Biochemist: The target is Candida glabrata BLI1, a subunit of biogenesis of lysosome-related organelles complex 1. Its helices mix greasy side chains with charged ones. How can a 68-residue minibinder cover the former while satisfying the latter?

The target sequence: MIKQDVQKCVDALQDFVDKEIGESVNLFSCKSRANNELLLNIDEKFQLKDKDELHQLGEQKIENQNKLQEIRNKVEYYEKLLTELEEAQKELEVRYKLVSKSK

The starting binder: STKEEEEEEVLEYIRSVWRAAMRAVRAVYLRALLSPDISIEEVREQVAPIVKQAVPVILKIIEEAKNN

This is the structural model for those sequences.
């Protein structure tokens, strides 16, 4: 019973992981394709360059720095949440040990 | 010693379930980092079902230990 319940849960969660990783690969592939298209367009664009194009590249740099800061903030939040979940897991282990001992 | 071996086996079942759940949470986080439109609130909503799937299994293990 316990082994079957555990295996069923683990298998369901693994199926979920497979779907999520597949979506992440798809998103990464789309971003890579878009970047490659941007690189091809940059070569054509810079053959016709003026000051407006260089100004736009400077604005893109600032936007990218803002996106990186947003990502850093999300990572910090996710790391905190993972730590809280690990503490919850330890509490469940202690609870099992107490129940097993009192039995 | 046999009781301690049985206890460690059950603890490993608990850890196995939690390990699978944490992989799923990390997979959601990865996708969220790749998705510019997903808010932190949406991530919480996507993580909650993972915890709701894993925790009852662990609690059932604990409850069965009480009855054995």
């Amino acid at each position: 019973m316990i082994k079957q319940d555990v295996q069923k849960c683990v298998d369901a969660l693994q199926d979920f992981v497979d779907k999520e990783i597949g979506e992440s690969v798809n998103l990464f592939s789309c971003k890579s394709r878009a970047n490659n298209e941007l690189l091809l367009n940059i070569d054509e664009k810079f053959q016709l360059k003026d000051k407006d194009e260089l100004h736009q590249l400077g604005e893109q740099k600032i936007e990218n720095q803002n996106k990186l800061q947003e990502i850093r903030n999300k990572v910090e939040y996710y790391e905190k949440l993972l730590t809280e979940l690990e503490e919850a897991q330890k509490e469940l282990e202690v609870r099992y040990k107490l129940v097993s001992k009192s039995k | 010693s046999t009781k301690e071996e049985e206890e460690e086996e059950v603890l490993e079942y608990i850890r196995s379930v939690w390990r699978a759940a944490m992989r799923a949470v990390r997979a959601v986080y990865l996708r969220a980092l790749l998705s510019p439109d997903i808010s932190i609130e949406e991530v919480r909503e996507q993580v909650a079902p993972i915890v709701k799937q894993a925790v009852p299994v662990i609690l059932k293990i604990i409850e069965e230990a009480k009855n054995n």

Structural biologist: Every structure and binding outcome here is computed, with nothing measured.

Biochemist: What does the first step, L11N+I58F+A65R, do?

Structural biologist: It ranks lower than the start. Binder Leu11 and Ala65 originally lie against target Tyr96, and Ile58 against target Leu92. The variant has no reliable placement, so disrupted nonpolar packing is only an inference.

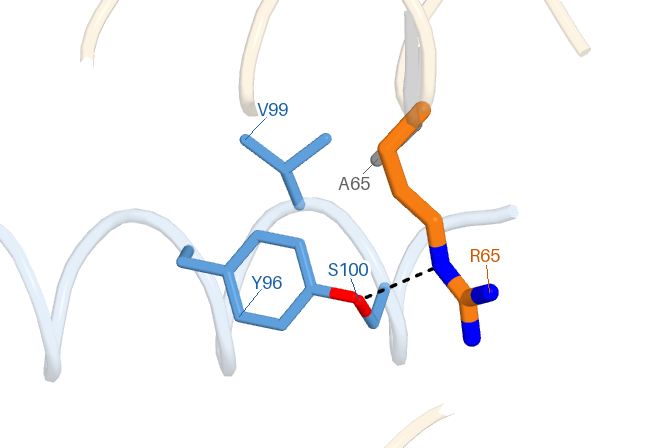
A65R near target Tyr96, Val99 and Ser100, with the old side chain gray, the new orange and target residues blue. Each close-up shows one of several predicted models, with close polar atoms joined by dashes; the text follows the consensus of the predictions, so the two can differ.

Biochemist: And Y29L+A32S+K66A?

Structural biologist: It is predicted to bind better, becoming the best design so far. Leu29 keeps target Tyr78 and Leu82 while giving up Leu81. Ser32 hydrogen-bonds to target Lys74 and Tyr78, which alanine only grazes, and Ala66 largely releases target Val99. The small hydroxyl plausibly helps, though no swap is isolated.

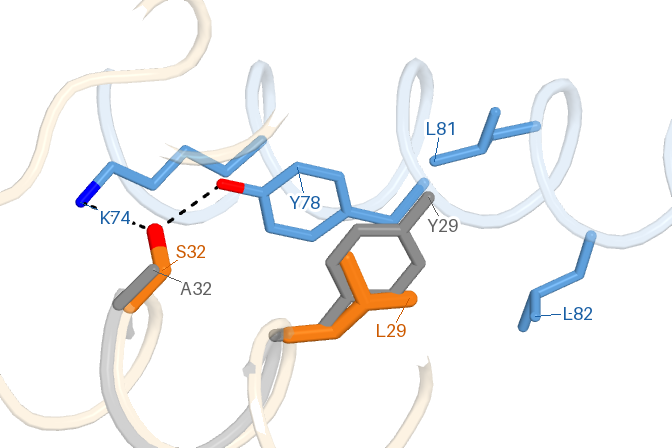
Y29L and A32S near target Lys74, Tyr78, Leu81 and Leu82.

Biochemist: From there, M22F+L59E+K60E?

Structural biologist: It underperforms in silico. Phe22 extends methionine's contact with target Leu85 to Glu86 and Gln89, but Glu60 loses lysine's salt bridge to target Asp5. Reversing that charge may outweigh the added packing.

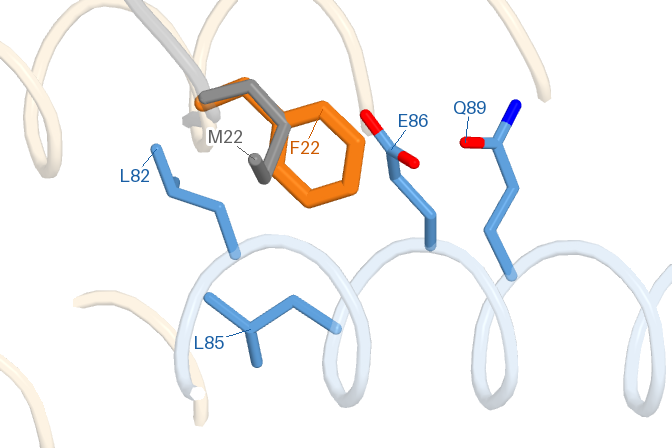
M22F near target Leu82, Leu85, Glu86 and Gln89.

Biochemist: What about E6N+L34D+K60M?

Structural biologist: It is predicted to bind far worse, with no trustworthy complex. Binder Leu34 normally rests on target Ser24 and Leu27, where burying aspartate could be costly. Met60 also lacks the charge to pair with target Asp5.

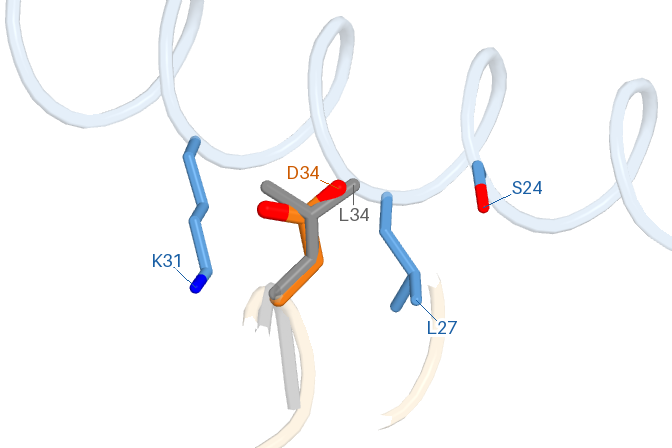
L34D laid onto the earlier pose, near target Ser24, Leu27 and Lys31.

Biochemist: How does Y13K+L34Y+I62V fare?

Structural biologist: It ranks far lower, and its placement is uncertain. All three swaps alter packing residues: Tyr13 against target Ile2, Lys3 and Val6, Leu34 against target Leu27, and Ile62 against target Arg95 and Tyr96. Any could be responsible.

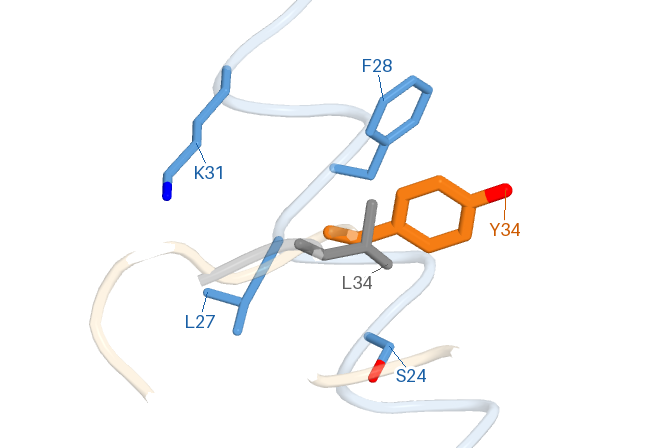
L34Y near target Ser24, Leu27, Phe28 and Lys31.

Biochemist: And R15M+L29R+S32W?

Structural biologist: It is predicted to weaken binding greatly, leaving no dependable structure. Met15 cannot keep arginine's salt bridge to target Glu93. Near target Tyr78, charge replaces leucine and a bulky ring replaces serine, probably spoiling a close fit.

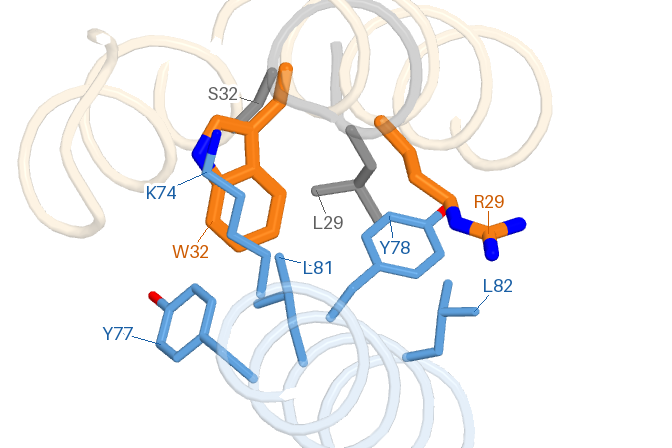
S32W and L29R near target Lys74, Tyr78 and Leu82.

Biochemist: What happens with E7N+M22K+R31S?

Structural biologist: It underperforms heavily in silico. Asn7 moves a hydrogen bond from target Ser100 to Tyr96. Lys22 trades packing on target Leu85 for a salt bridge to Glu86, while Ser31 reduces the bridge with target Glu20 to a hydrogen bond. The new polar contacts apparently cannot compensate.

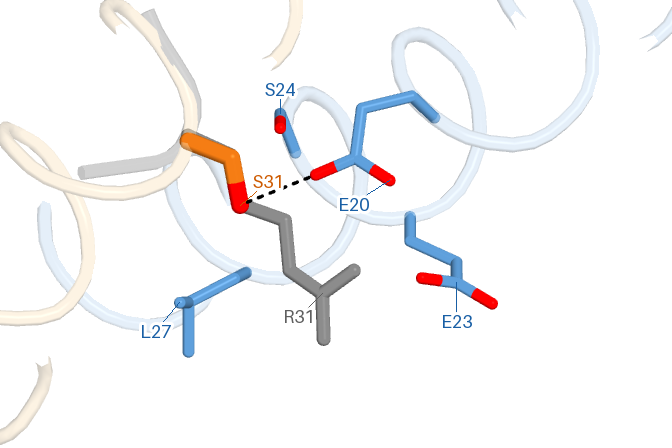
R31S near target Glu20, Glu23 and Ser24.

Biochemist: And A24W+I61Y+I62Q?

Structural biologist: It is predicted to bind much more weakly, without a credible arrangement. Binder Ala24 sits against target Phe16 and Ile61 against target Ile2, so larger rings may crowd them. Gln62 puts an amide where isoleucine covers target Tyr96.

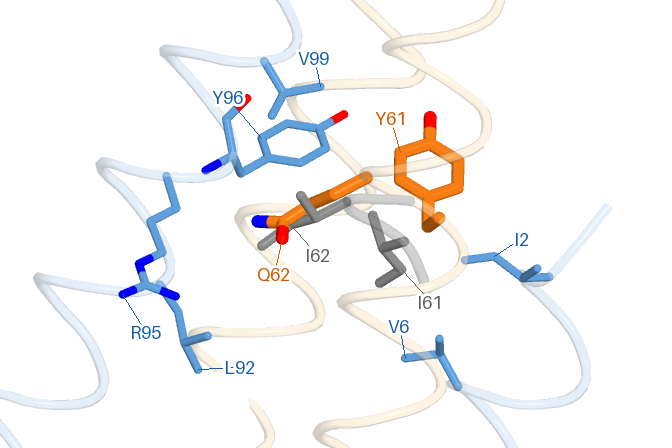
I62Q and I61Y near target Ile2, Val6, Arg95 and Tyr96.

Biochemist: What of E6I+L30N+R31Y?

Structural biologist: It ranks far lower. Asn30 loses leucine's contact with target Ser24. Tyr31 reaches that serine but abandons the salt bridge to target Glu20, again suggesting that arginine suits this acidic patch. Binder position 6 stays peripheral.

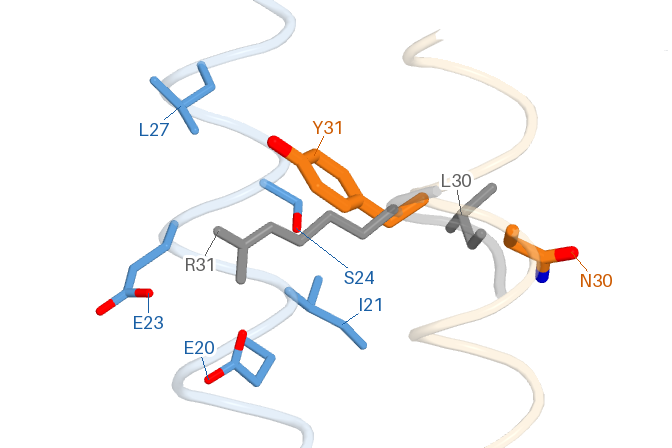
R31Y and L30N near target Glu20, Glu23 and Ser24.

Biochemist: How about R23T+A27N+I58Y?

Structural biologist: It is predicted to bind far worse. Thr23 loses arginine's hydrogen bond to target Gln14, and Asn27 loses alanine's contact with target Glu20. Tyr58 keeps target Leu92 and bonds to Gln89, but the binder shifts, perhaps to accommodate the ring.

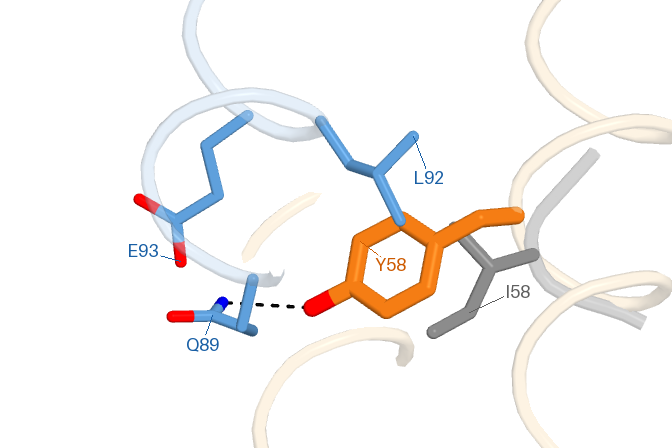
I58Y near target Gln89, Leu92 and Glu93, with the old binder laid onto the new pose.

Biochemist: And K60F+E64D+A66M?

Structural biologist: This step is predicted to weaken binding. Met66 gains packing on target Val99, but Phe60 loses the bridge to target Asp5 and Asp64 slips off target Ile2. The missing charge pair is again a suspect.

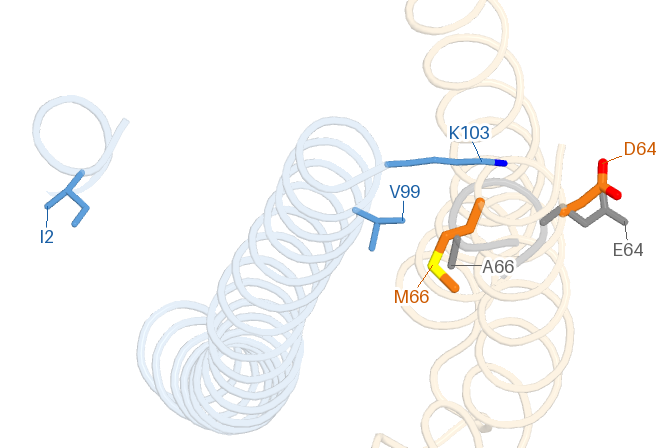
A66M and E64D near target Ile2, Val99 and Lys103.

Biochemist: What does V10Q+S16R+L59D do?

Structural biologist: It outperforms in silico and is carried forward. Gln10 retains contact with target Tyr96. Where serine and leucine hardly reach, Arg16 hydrogen-bonds to target Gln7 and lies along its Val10, and Asp59 pairs with target Arg95. Recruiting these marginal positions may explain the gain.

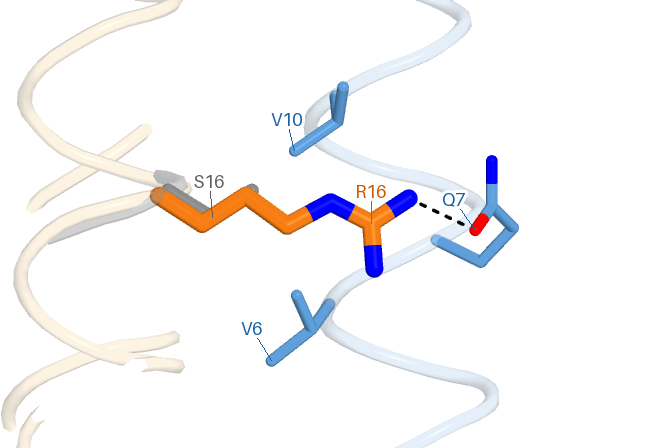
S16R near target Val6, Gln7 and Val10.

Biochemist: From there, S35A+K60R+A65L?

Structural biologist: It is predicted to bind more weakly. Ala35 loses a backbone hydrogen bond with target Lys74. Yet Arg60 preserves the bridge to target Asp5, and Leu65 spreads from target Tyr96 onto Val99 and Ser100, so the contacts offer no clear explanation.

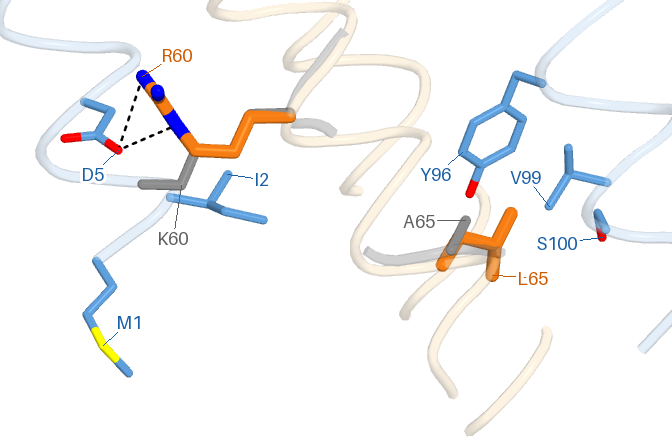
A65L and K60R near target Asp5, Tyr96, Val99 and Ser100.

Biochemist: And M22F+L34W+I38V?

Structural biologist: It ranks far lower. Phe22 broadens its contact around target Leu85, and Val38 keeps a backbone bond with target Lys74. Trp34 reaches target Phe28 but loses Ser24 and the backbone bond with Lys31. The rings may fit poorly, though the contacts hardly explain so large a drop.

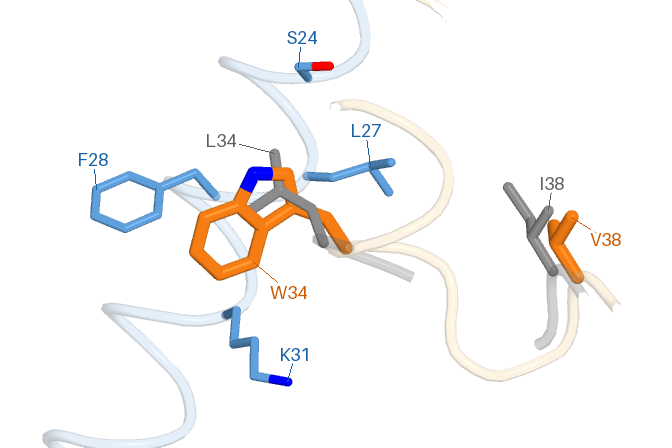
L34W and I38V with target Ser24, Leu27, Phe28 and Lys31.

Biochemist: What about L33Y+R44F+A54L?

Structural biologist: It underperforms greatly in silico and cannot be placed reliably. Binder Leu33 nestles among target Lys74, Val75 and Tyr78, Arg44 meets target Tyr77, and Ala54 skims target Cys9. Added bulk might keep the helices apart.

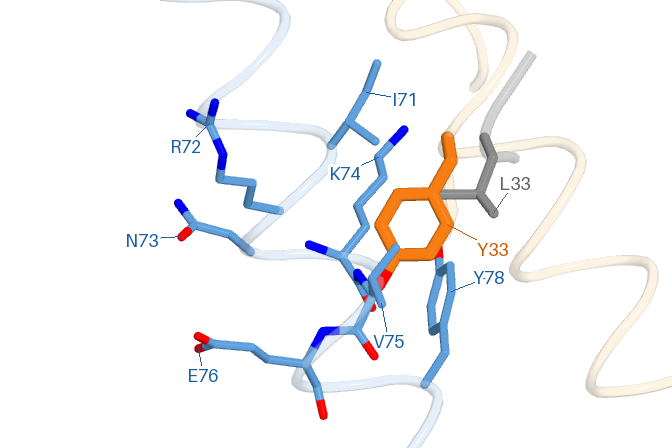
L33Y laid onto the earlier pose, near target Lys74, Val75 and Tyr78.

Biochemist: How does Y13D+W18N+E64D fare?

Structural biologist: It is predicted to bind more tightly, becoming the best design so far. Asp13 gives up target Ile2 but forms a salt bridge to Lys3, as does binder Glu9. Asn18 exchanges tryptophan's broad packing, including target Leu85 and Leu92, for hydrogen bonds to Gln89. Asp64 still touches target Ile2. Well-matched polar partners seem to offset the lost aromatic surface.

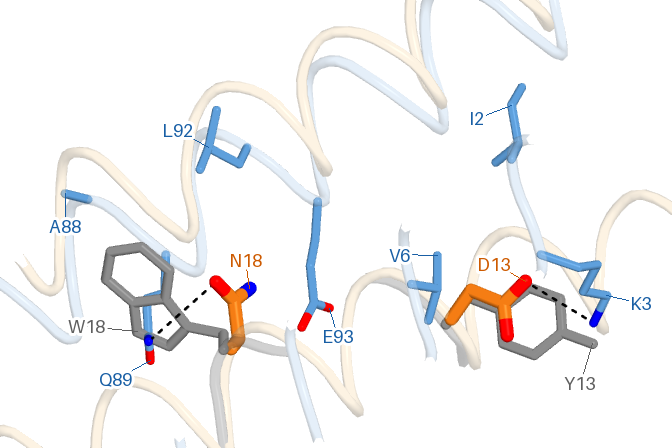
W18N and Y13D near target Lys3, Val6, Gln89 and Leu92.

Biochemist: And A24I+L33Q+R44E?

Structural biologist: It is predicted to bind far worse, with no dependable placement. Ile24 may crowd target Phe16, Gln33 brings polarity beside target Val75, and Glu44 replaces an arginine that hydrogen-bonds to target Tyr77.

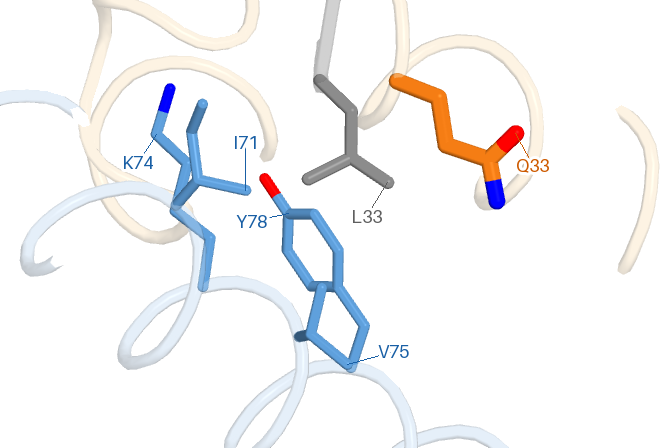
L33Q laid onto the earlier pose, near target Ile71, Lys74, Val75 and Tyr78.

Biochemist: Which design is best overall?

Structural biologist: The one combining Y29L+A32S+K66A, V10Q+S16R+L59D and Y13D+W18N+E64D. It ranks far higher than the start and has a confidently predicted interface.

Its sequence: STKEEEEEEQLEDIRRVNRAAMRAVRAVLLRSLLSPDISIEEVREQVAPIVKQAVPVIDKIIEDAANN

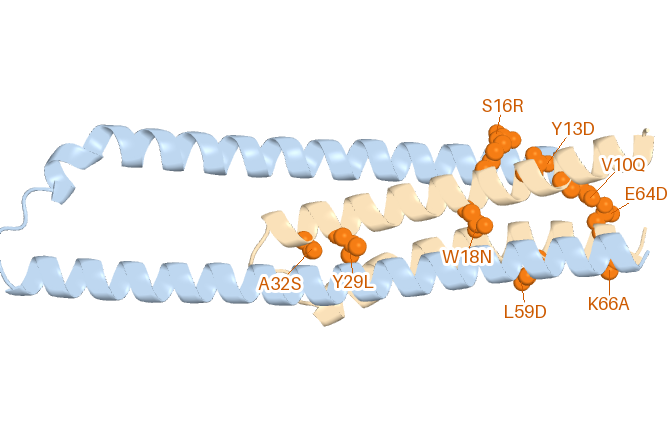
The whole final complex, with the target pale blue, the binder pale orange and side chains differing from the start as orange spheres.

Biochemist: So what does this target want from a binder?

Structural biologist: The predictions favor a compact nonpolar core: binder Ala24 against target Phe16, Met22 against target Leu85, Leu29 and Leu33 around target Tyr78, Leu34 against target Leu27, and Ile58 and Ile62 at target Leu92 and Tyr96.

Around it, they favor complementary charges, with binder Arg15, Arg31 and Lys60 facing target Glu93, Glu20 and Asp5, and binder Asp13 and Asp59 facing target Lys3 and Arg95. Binder Arg16, Asn18 and Ser32 supply hydrogen bonds.

They disfavor designs that put bulkier or polar side chains in that core, or remove the positive charge at binder position 31 or 60. Because the swaps come in groups, each single-position preference remains an inference.